# Mutating a helical minibinder against a tail tape measure protein

The starting design was a 91-residue minibinder that laid its second helix against two helices of its target, a tail tape measure protein from a viral metagenome. All structures and outcomes here were computed, not measured in a lab.

Target sequence: MAATLALIGGGAALSAYSTIQGGKEAAETGKLQQRQFEAEAGAELMAGSEAALLKRKETRRMTASQIAAISASGSGFVGSNLVVMAESARNAEMDALTIERNTQMRARSLRTKGELARYEGQLARRNARMRAITDILGTAGQAYLTYKSN

Starting binder: SLREKYRELFYKLEYYMQKKGLPEFMRFYVAAQAVDVFYEKGDVKNAEEALKFLEEEFEKILKNYDDEEFKKLLKEVVELAKKLVEELKKR

In silico complex, binder last:
Amino acid sequence: MAATLALIGGGAALSAYSTIQGGKEAAETGKLQQRQFEAEAGAELMAGSEAALLKRKETRRMTASQIAAISASGSGFVGSNLVVMAESARNAEMDALTIERNTQMRARSLRTKGELARYEGQLARRNARMRAITDILGTAGQAYLTYKSN
Amino acid sequence: SLREKYRELFYKLEYYMQKKGLPEFMRFYVAAQAVDVFYEKGDVKNAEEALKFLEEEFEKILKNYDDEEFKKLLKEVVELAKKLVEELKKR
């Protein structure tokens, strides 16, 4: 009887240990996934910043060409030329700001995915601990019934 | 050189364009760019007109804004633009 109960208890302890280790590994996986999503968010922000910068550089180049053409044509730098160029530059800047806004939204979405991945890992760890406790309690109940029958 | 310092301010202006996104700022920015381009081309008449527009746009921004760092940057641009045009007129 004592040896049988010791073997039952030993099996439950090994099962509980394995279950807890699985939960711990799931939690670590969630942390790694969060780091990956954070890195992706950073890459998105960098790429968006570079795209917006390129758009602004293109605008500067285009505006400079228009200004130089005024000199070459003999035209004056009058208010209507300024207004047209400024309006075009404003529209291009709105495009650059749109690039940045869309990038921020994508980065925020990636960060949210990372937070969810970490949370899911934490839940898996908690559930593993609960299953281990339940298995131990079930095994103890089974051992009690075995003991009592004999 | 004076022009190199003026052009370095374009990077600062681009930073503030990102933060402000204002129609009046774009007019100021184009006028400031025009001063640089007309200076490069030796176009005194149009450089003077660009400086006039730059000063007018600067006054509008001063009236509508309380950001002292921003105003200081714009003032530096206007002061350097004046020096560029004066240098060009002496040629």
């Amino acid at each position: 009887m004592a040896a049988t109960l010791a073997l039952i208890g030993g099996g439950a302890a090994l099962s509980a240990y394995s279950t807890i280790q699985g939960g711990k590994e799931a939690a670590e996986t969630g942390k790694l996934q969060q780091r990956q999503f954070e890195a992706e968010a950073g890459a998105e922000l960098m790429a968006g910043s570079e795209a917006a910068l390129l758009k602004r550089k293109e605008t500067r180049r285009m505006t400079a060409s228009q200004i130089a053409a005024i000199s070459a044509s003999g035209s004056g730098f009058v208010g209507s030329n300024l207004v047209v160029m400024a309006e075009s530059a404003r529209n291009a800047e709105m495009d650059a700001l749109t690039i940045e806004r869309n990038t921020q939204m994508r980065a925020r979405s990636l960060r949210t995915k990372g937070e969810l991945a970490r949370y899911e890992g934490q839940l898996a760890r908690r559930n593993a601990r609960m299953r281990a406790i339940t298995d131990i309690l079930g095994t103890a109940g089974q051992a009690y019934l075995t003991y009592k029958s004999n | 050189s004076l022009r190199e310092k003026y052009r370095e301010l374009f990077y600062k202006l681009e930073y503030y364009m990102q933060k402000k996104g204002l129609p009046e700022f774009m007019r100021f920015y184009v006028a400031a760019q025009a001063v640089d381009v007309f200076y490069e081309k030796g176009d005194v008449k149009n450089a003077e007109e660009a400086l006039k527009f730059l000063e007018e746009e600067f006054e509008k921004i001063l009236k509508n804004y309380d950001d002292e760092e921003f105003k200081k940057l714009l003032k530096e641009v206007v002061e350097l633009a004046k020096k560029l045009v004066e240098e060009l007129k002496k040629r």

Along helix 2, the binder's Met26, Val30, Gln33, Ala34, Val37 and Phe38 covered a largely nonpolar surface that included target Ile67, Leu82 and Met85. Helices 2 and 3 surrounded Phe77, on a target loop, while helix 1 reached target Arg56 and Arg60. Each mutant was made from the best design so far, called the parent.

## V30A

Once V30A was made, the predicted interaction with the target was severely undermined. Binder Val30 had rested against target Leu82 and Met85, and with alanine there, no reliable binding pose emerged. Removing two methyl groups probably left a gap in the nonpolar center of the interface.

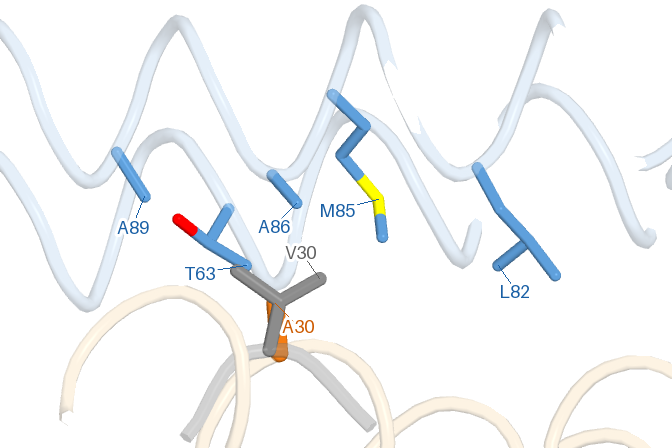
V30A near target Leu82 and Met85, with the old side chain in gray, the new one in orange and target residues in blue. Dashes in these pictures mark polar contacts in a single prediction; the text goes by what most predictions agree on, which may be fewer bonds.

## M17F + V30P + N46L + E49R

The M17F + V30P + N46L + E49R mutant was predicted to be a far weaker binder than the parent. It could not be placed with confidence. Proline may have distorted helix 2, and leucine could not reproduce the side-chain hydrogen bonds from binder Asn46 to the backbone of target Ser75 and Phe77. Binder Met17 and Glu49 had only grazed the target.

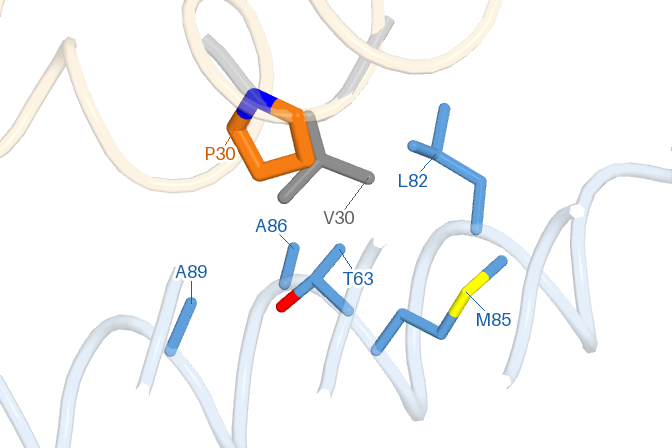
V30P, laid onto the parent's pose, near target Leu82, Met85 and Ala86.

## K41R

Predicted affinity was maintained following K41R. Binder Lys41, at the end of helix 2, had brushed target Ala68 and Ser71. Arginine kept the charge and leaned more firmly on that serine, to no evident benefit, so the parent stayed.

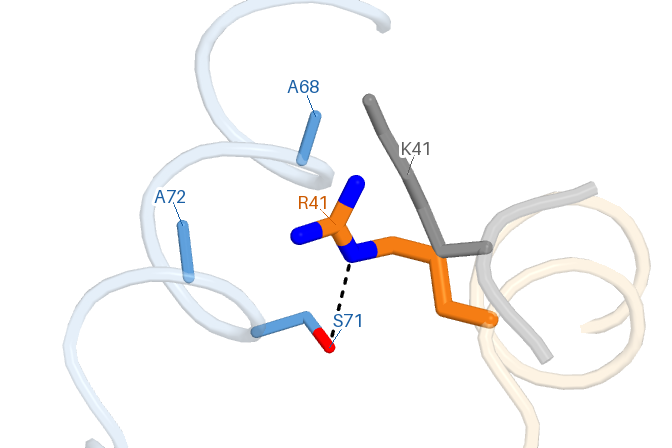
K41R beside target Ala68, Ser71 and Ala72.

## E14Q + M17N + Y29R + A34M

The binder received E14Q + M17N + Y29R + A34M, with essentially no change in modelled binding. Binder Met34 reached beyond target Ile67 and Phe77 to Leu82 and Met85. However, the salt bridge from binder Glu14 to target Arg60 disappeared, and binder Arg29 put a second positive charge beside that arginine. Gains and losses may have cancelled, and none of the mutations was kept.

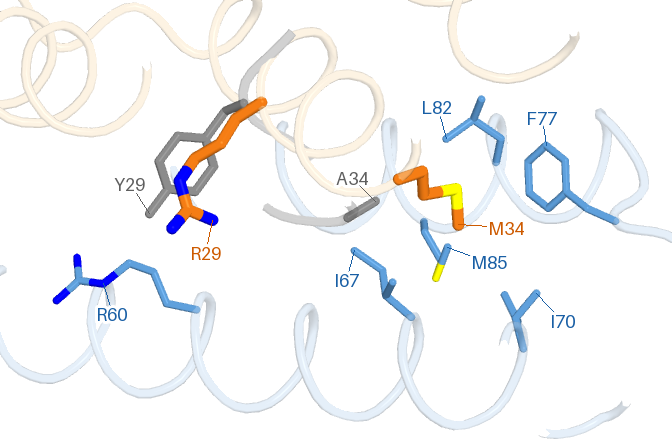
A34M and Y29R with target Arg60, Ile67, Phe77, Leu82 and Met85.

## Q33Y + A34P + F38Q + K41I

With Q33Y + A34P + F38Q + K41I in place, the computed interaction was weakened. Binder Tyr33 lacked glutamine's hydrogen bond to the backbone of target Arg60. Binder Gln38 bonded to target Ser71 but gave up the phenyl ring's contacts with Ile67 and Ile70. Proline kept the contacts of binder Ala34, though it may have strained the helix.

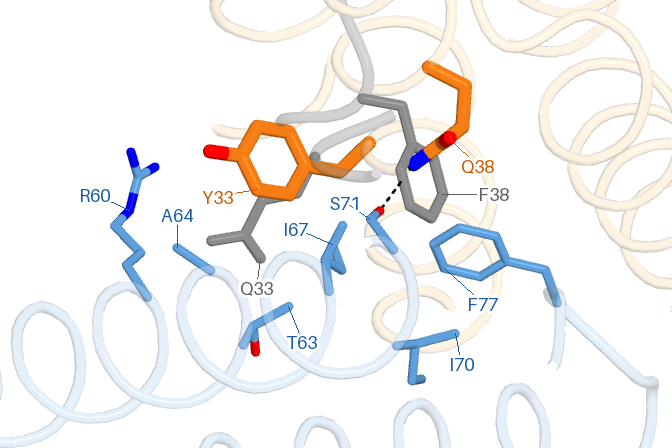
Q33Y and F38Q with target Arg60, Ile67, Ser71 and Phe77.

## M26Y + R27M + Q33D + F38N

Built from the same parent, M26Y + R27M + Q33D + F38N was predicted to bind far more weakly. No convincing complex formed. All four helix 2 positions had touched the target, from Met26 against target Ala89, Arg90 and Glu93 to Phe38 beside the target loop, so the loss could not be pinned on one mutation.

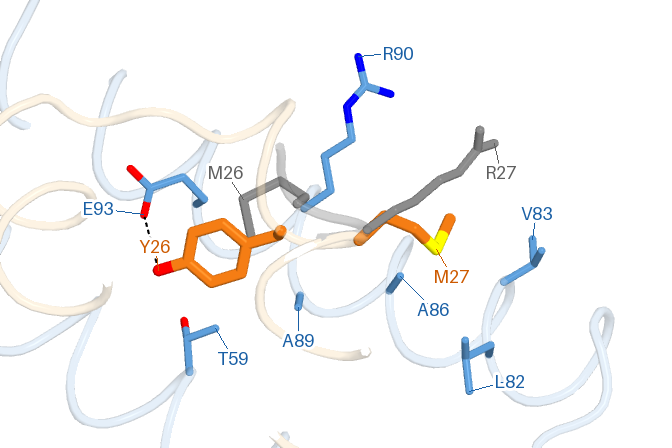
M26Y and R27M near target Ala86, Ala89, Arg90 and Glu93.

## A50W

Expected affinity fell sharply following A50W. Binder Ala50, on helix 3, had sat directly against target Phe77, and the mutant had no dependable pose. Tryptophan's large indole probably took up space that the target's ring needed.

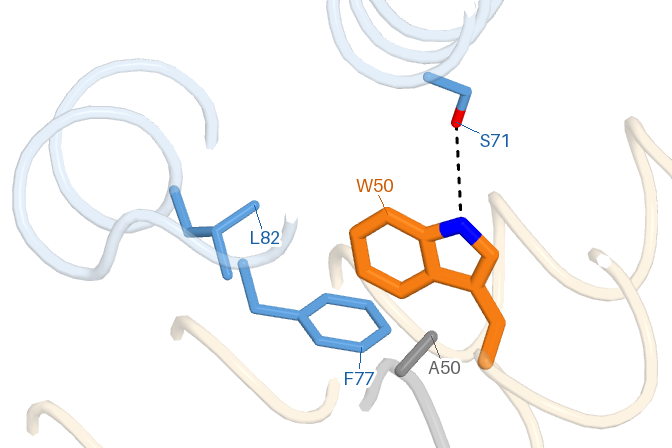
A50W with target Ser71, Phe77 and Leu82.

## Q33D

Q33D was made alone, and the outcome was a steep decline in predicted binding. Binder Gln33 had lain along target Thr63, Ala64 and Ile67 while hydrogen bonding to the Arg60 backbone. Aspartate is shorter, charged and unable to donate such a bond, which may explain why the binder's placement became uncertain.

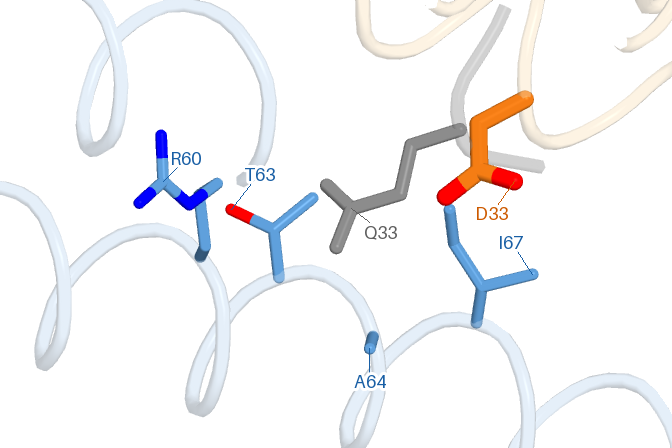
Q33D among target Arg60, Thr63, Ala64 and Ile67.

## Q18Y

Once Q18Y was made, the modelled interaction was preserved at about the parent's level. On binder helix 1, tyrosine rested against target Arg56 as glutamine had. This edge of the interface apparently had room for a ring but did not reward it, and the parent remained.

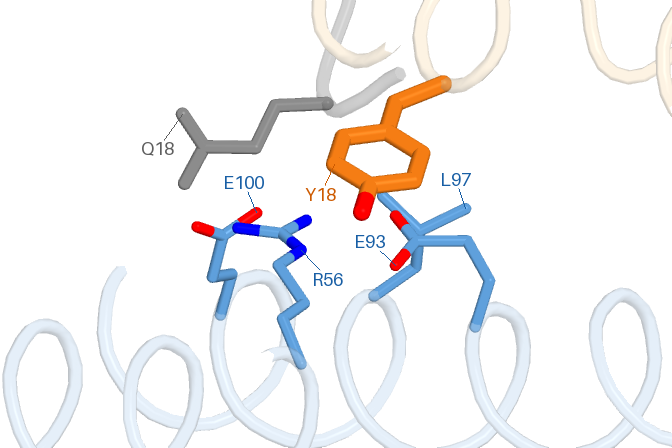
Q18Y near target Arg56, Glu93 and Leu97.

## E14F + Q18N + F38I + F53Y

The E14F + Q18N + F38I + F53Y mutant was predicted to bind about as well as the parent and was not carried forward. Binder Phe14 traded a salt bridge for packing against target Arg56, Lys57 and Arg60. Binder Asn18 hydrogen bonded to target Arg56, and binder Tyr53 reached target Val83. Binder Ile38 lost target Ile70 and Ser71 but still covered Ile67 and Phe77, perhaps the more important part of that patch.

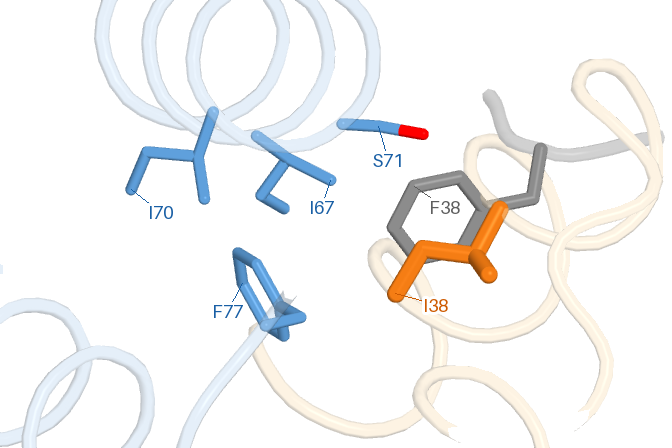
F38I with target Ile67, Ile70, Ser71 and Phe77.

## Q18A

Predicted affinity increased following Q18A, and this mutant became the parent. Alanine itself only skimmed target Arg56, Glu93 and Leu97. Elsewhere, binder Tyr11, Met17 and Arg27 gained contacts with target Arg60, Glu93 and Leu82, respectively, while binder Met26 lost touch with Glu93. A small, helix-favoring residue may have let the surrounding surface settle more snugly.

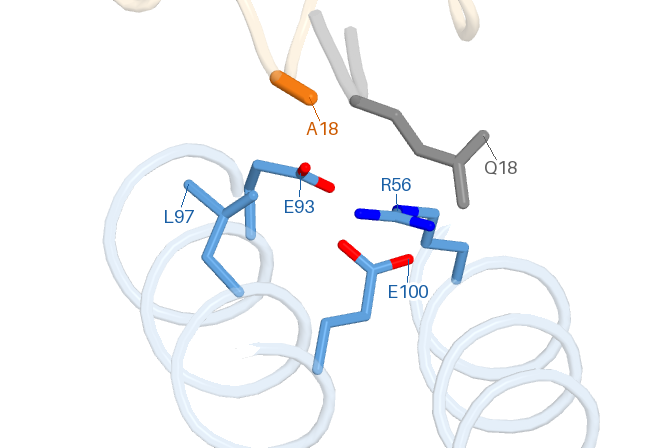
Q18A near target Arg56, Glu93 and Leu97.

## F53Y

F53Y was added to the new parent, with no real change in computed binding. On binder helix 3, either ring lay against target Phe77, Val78, Gly79 and Leu82. Tyrosine added a hydrogen bond to the Gly79 backbone, which may only have repaid the cost of taking its hydroxyl out of water. The parent kept phenylalanine.

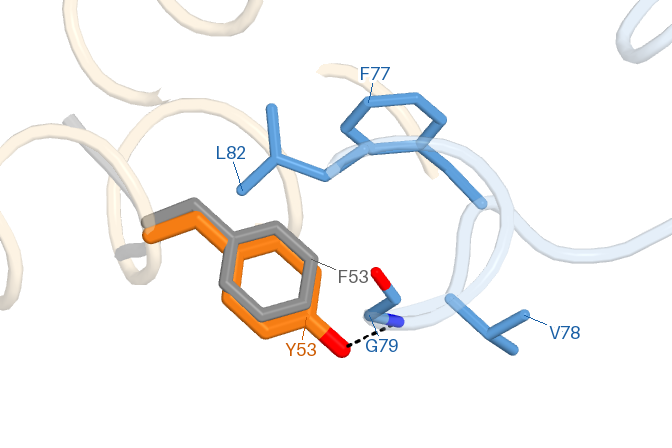
F53Y with target Phe77, Val78, Gly79 and Leu82.

## M26F + R27Y + A34Y + N46K

Once M26F + R27Y + A34Y + N46K was introduced, the predicted interaction was badly weakened, leaving no trustworthy pose. Three new rings on binder helix 2 may have crowded the interface, for example where Ala34 had met target Ile67 and Phe77. Lysine was also unlikely to match the hydrogen bonds from binder Asn46 to the target loop.

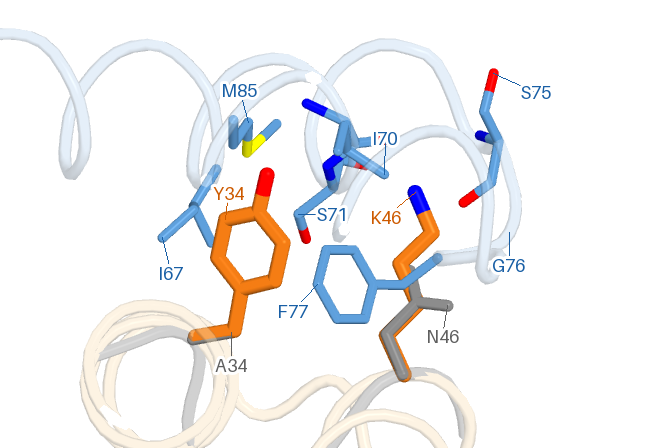
N46K and A34Y, laid onto the parent's pose, near target Ile67, Ser75, Gly76 and Phe77.

## A50P

The A50P mutant was modelled as a weaker binder than the parent. Proline still touched target Phe77, but contacts shifted elsewhere: binder Phe38 lost target Ile70, for instance, while binder Pro23 gained target Met94. Proline lacks the backbone hydrogen that helps hold a helix together, so it may have bent helix 3 and altered the fit.

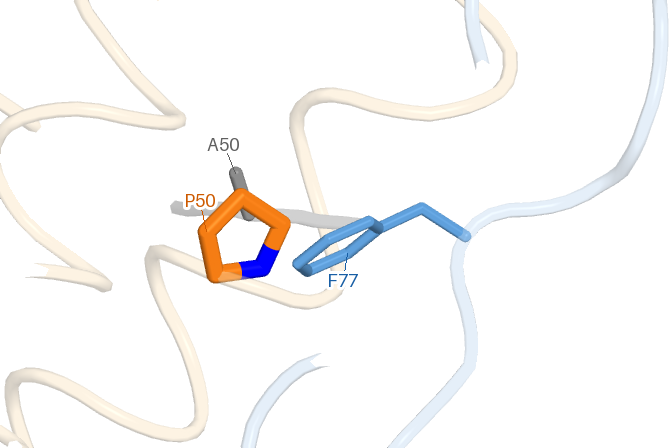
A50P beside target Phe77.

## R27H + A31N + F38E + F53L

Expected affinity dropped steeply following R27H + A31N + F38E + F53L. Binder Glu38 brought a charge next to target Phe77 and let go of Ile67 and Ile70, while binder Leu53 retained only target Leu82. New hydrogen bonds, including those from binder His27 to target Glu87 and from binder Glu38 to target Ser71, apparently could not make up for the lost nonpolar packing.

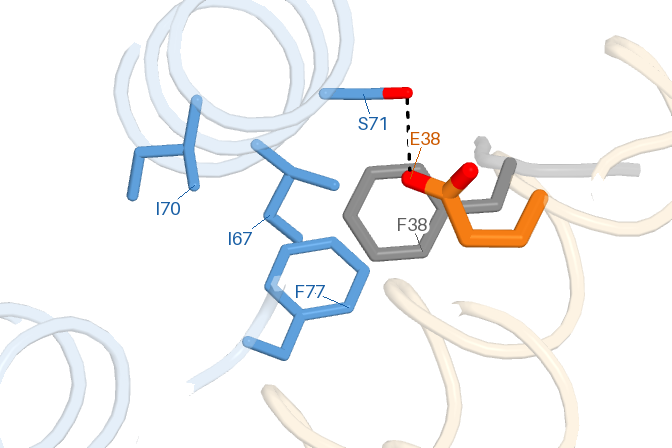
F38E with target Ile67, Ile70, Ser71 and Phe77.

## Y15D + R27A + E40Q + E49N

The binder received Y15D + R27A + E40Q + E49N, and the outcome was an improvement in predicted binding, making this the parent. Binder Asn49 hydrogen bonded to the backbone of target Phe77, a residue that glutamate had only brushed. Binder Ala27 kept target Leu82 but lost Ala86, and binder Pro23 settled against target Glu93 and Met94. Binder positions 15 and 40 made no consistent contact before or after. The extra bond and the smaller residue at 27 were plausible contributors, but neither was tested alone.

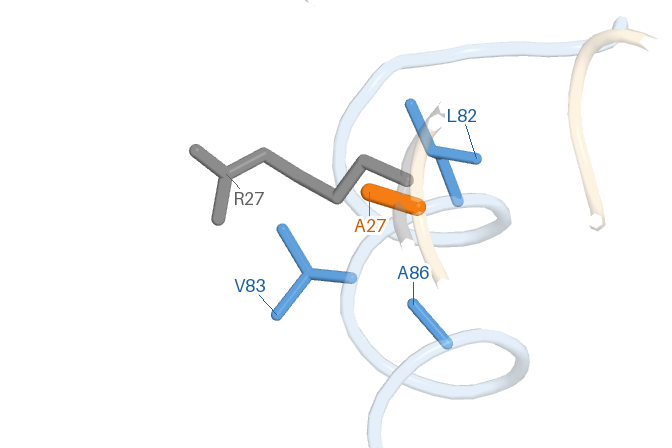
R27A near target Leu82, Val83 and Ala86.

## A18Y + V30F + Q33Y + F38Y

With A18Y + V30F + Q33Y + F38Y in place, the modelled interaction was greatly weakened. Binder Phe30 touched more of the target than valine had, but no longer Leu82. Binder Tyr33 lost the hydrogen bonds to target Arg60 and Thr63, and binder Ala27 and Val37 also shed contacts. Together, the larger side chains may have propped helix 2 away from its snug position.

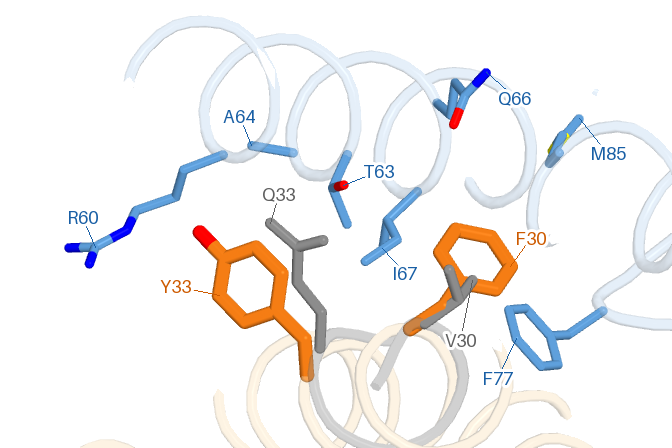
V30F and Q33Y with target Arg60, Thr63, Ile67, Phe77 and Met85.

## The final design: Y15D + Q18A + R27A + E40Q + E49N

The best design combined Q18A with Y15D + R27A + E40Q + E49N. It was predicted to bind far better than the starting design, and its interface was modelled with confidence.

Final binder: SLREKYRELFYKLEDYMAKKGLPEFMAFYVAAQAVDVFYQKGDVKNAENALKFLEEEFEKILKNYDDEEFKKLLKEVVELAKKLVEELKKR

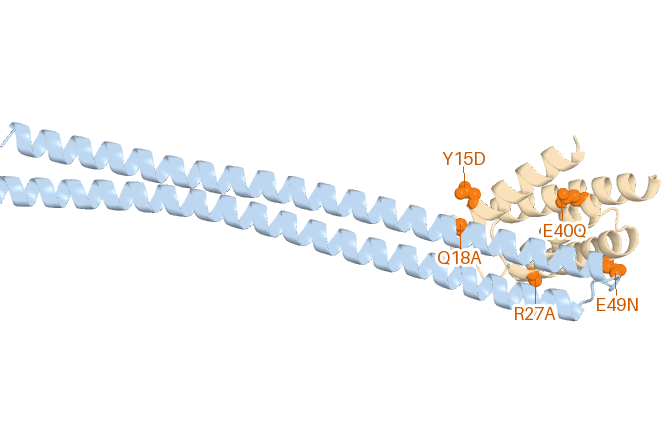
The final complex, with the target in pale blue, the binder in pale orange and the mutated side chains as orange spheres.

## What this target wants from a binder

The predictions favored a closely fitted, mostly nonpolar helix across target Ile67, Phe77, Leu82 and Met85. On the binder, that meant valine at 30 and 37, alanine at 34 and phenylalanine at 38, although Met34 and Ile38 were each tolerated alongside other mutations. Position 33 did best with glutamine, which both packed against the target and hydrogen bonded to it.

Around the target loop, the favored binder offered Asn46 and Asn49 to the exposed backbone, a small Ala50 against target Phe77, and either phenylalanine or tyrosine at 53. Toward the other end of the interface, alanine at binder position 18 improved predicted binding on its own, and alanine at 27 was part of a favorable combination.

The predictions argued against shrinking binder Val30, placing aspartate at 33, or putting tryptophan or proline at 50. Combinations also fared poorly when they put proline in helix 2, a polar residue at 38, or several new aromatic rings along the central helix. An extra contact or hydrogen bond was not enough by itself, and both improvements left binder Val30, Gln33, Phe38, Asn46 and Ala50 in place.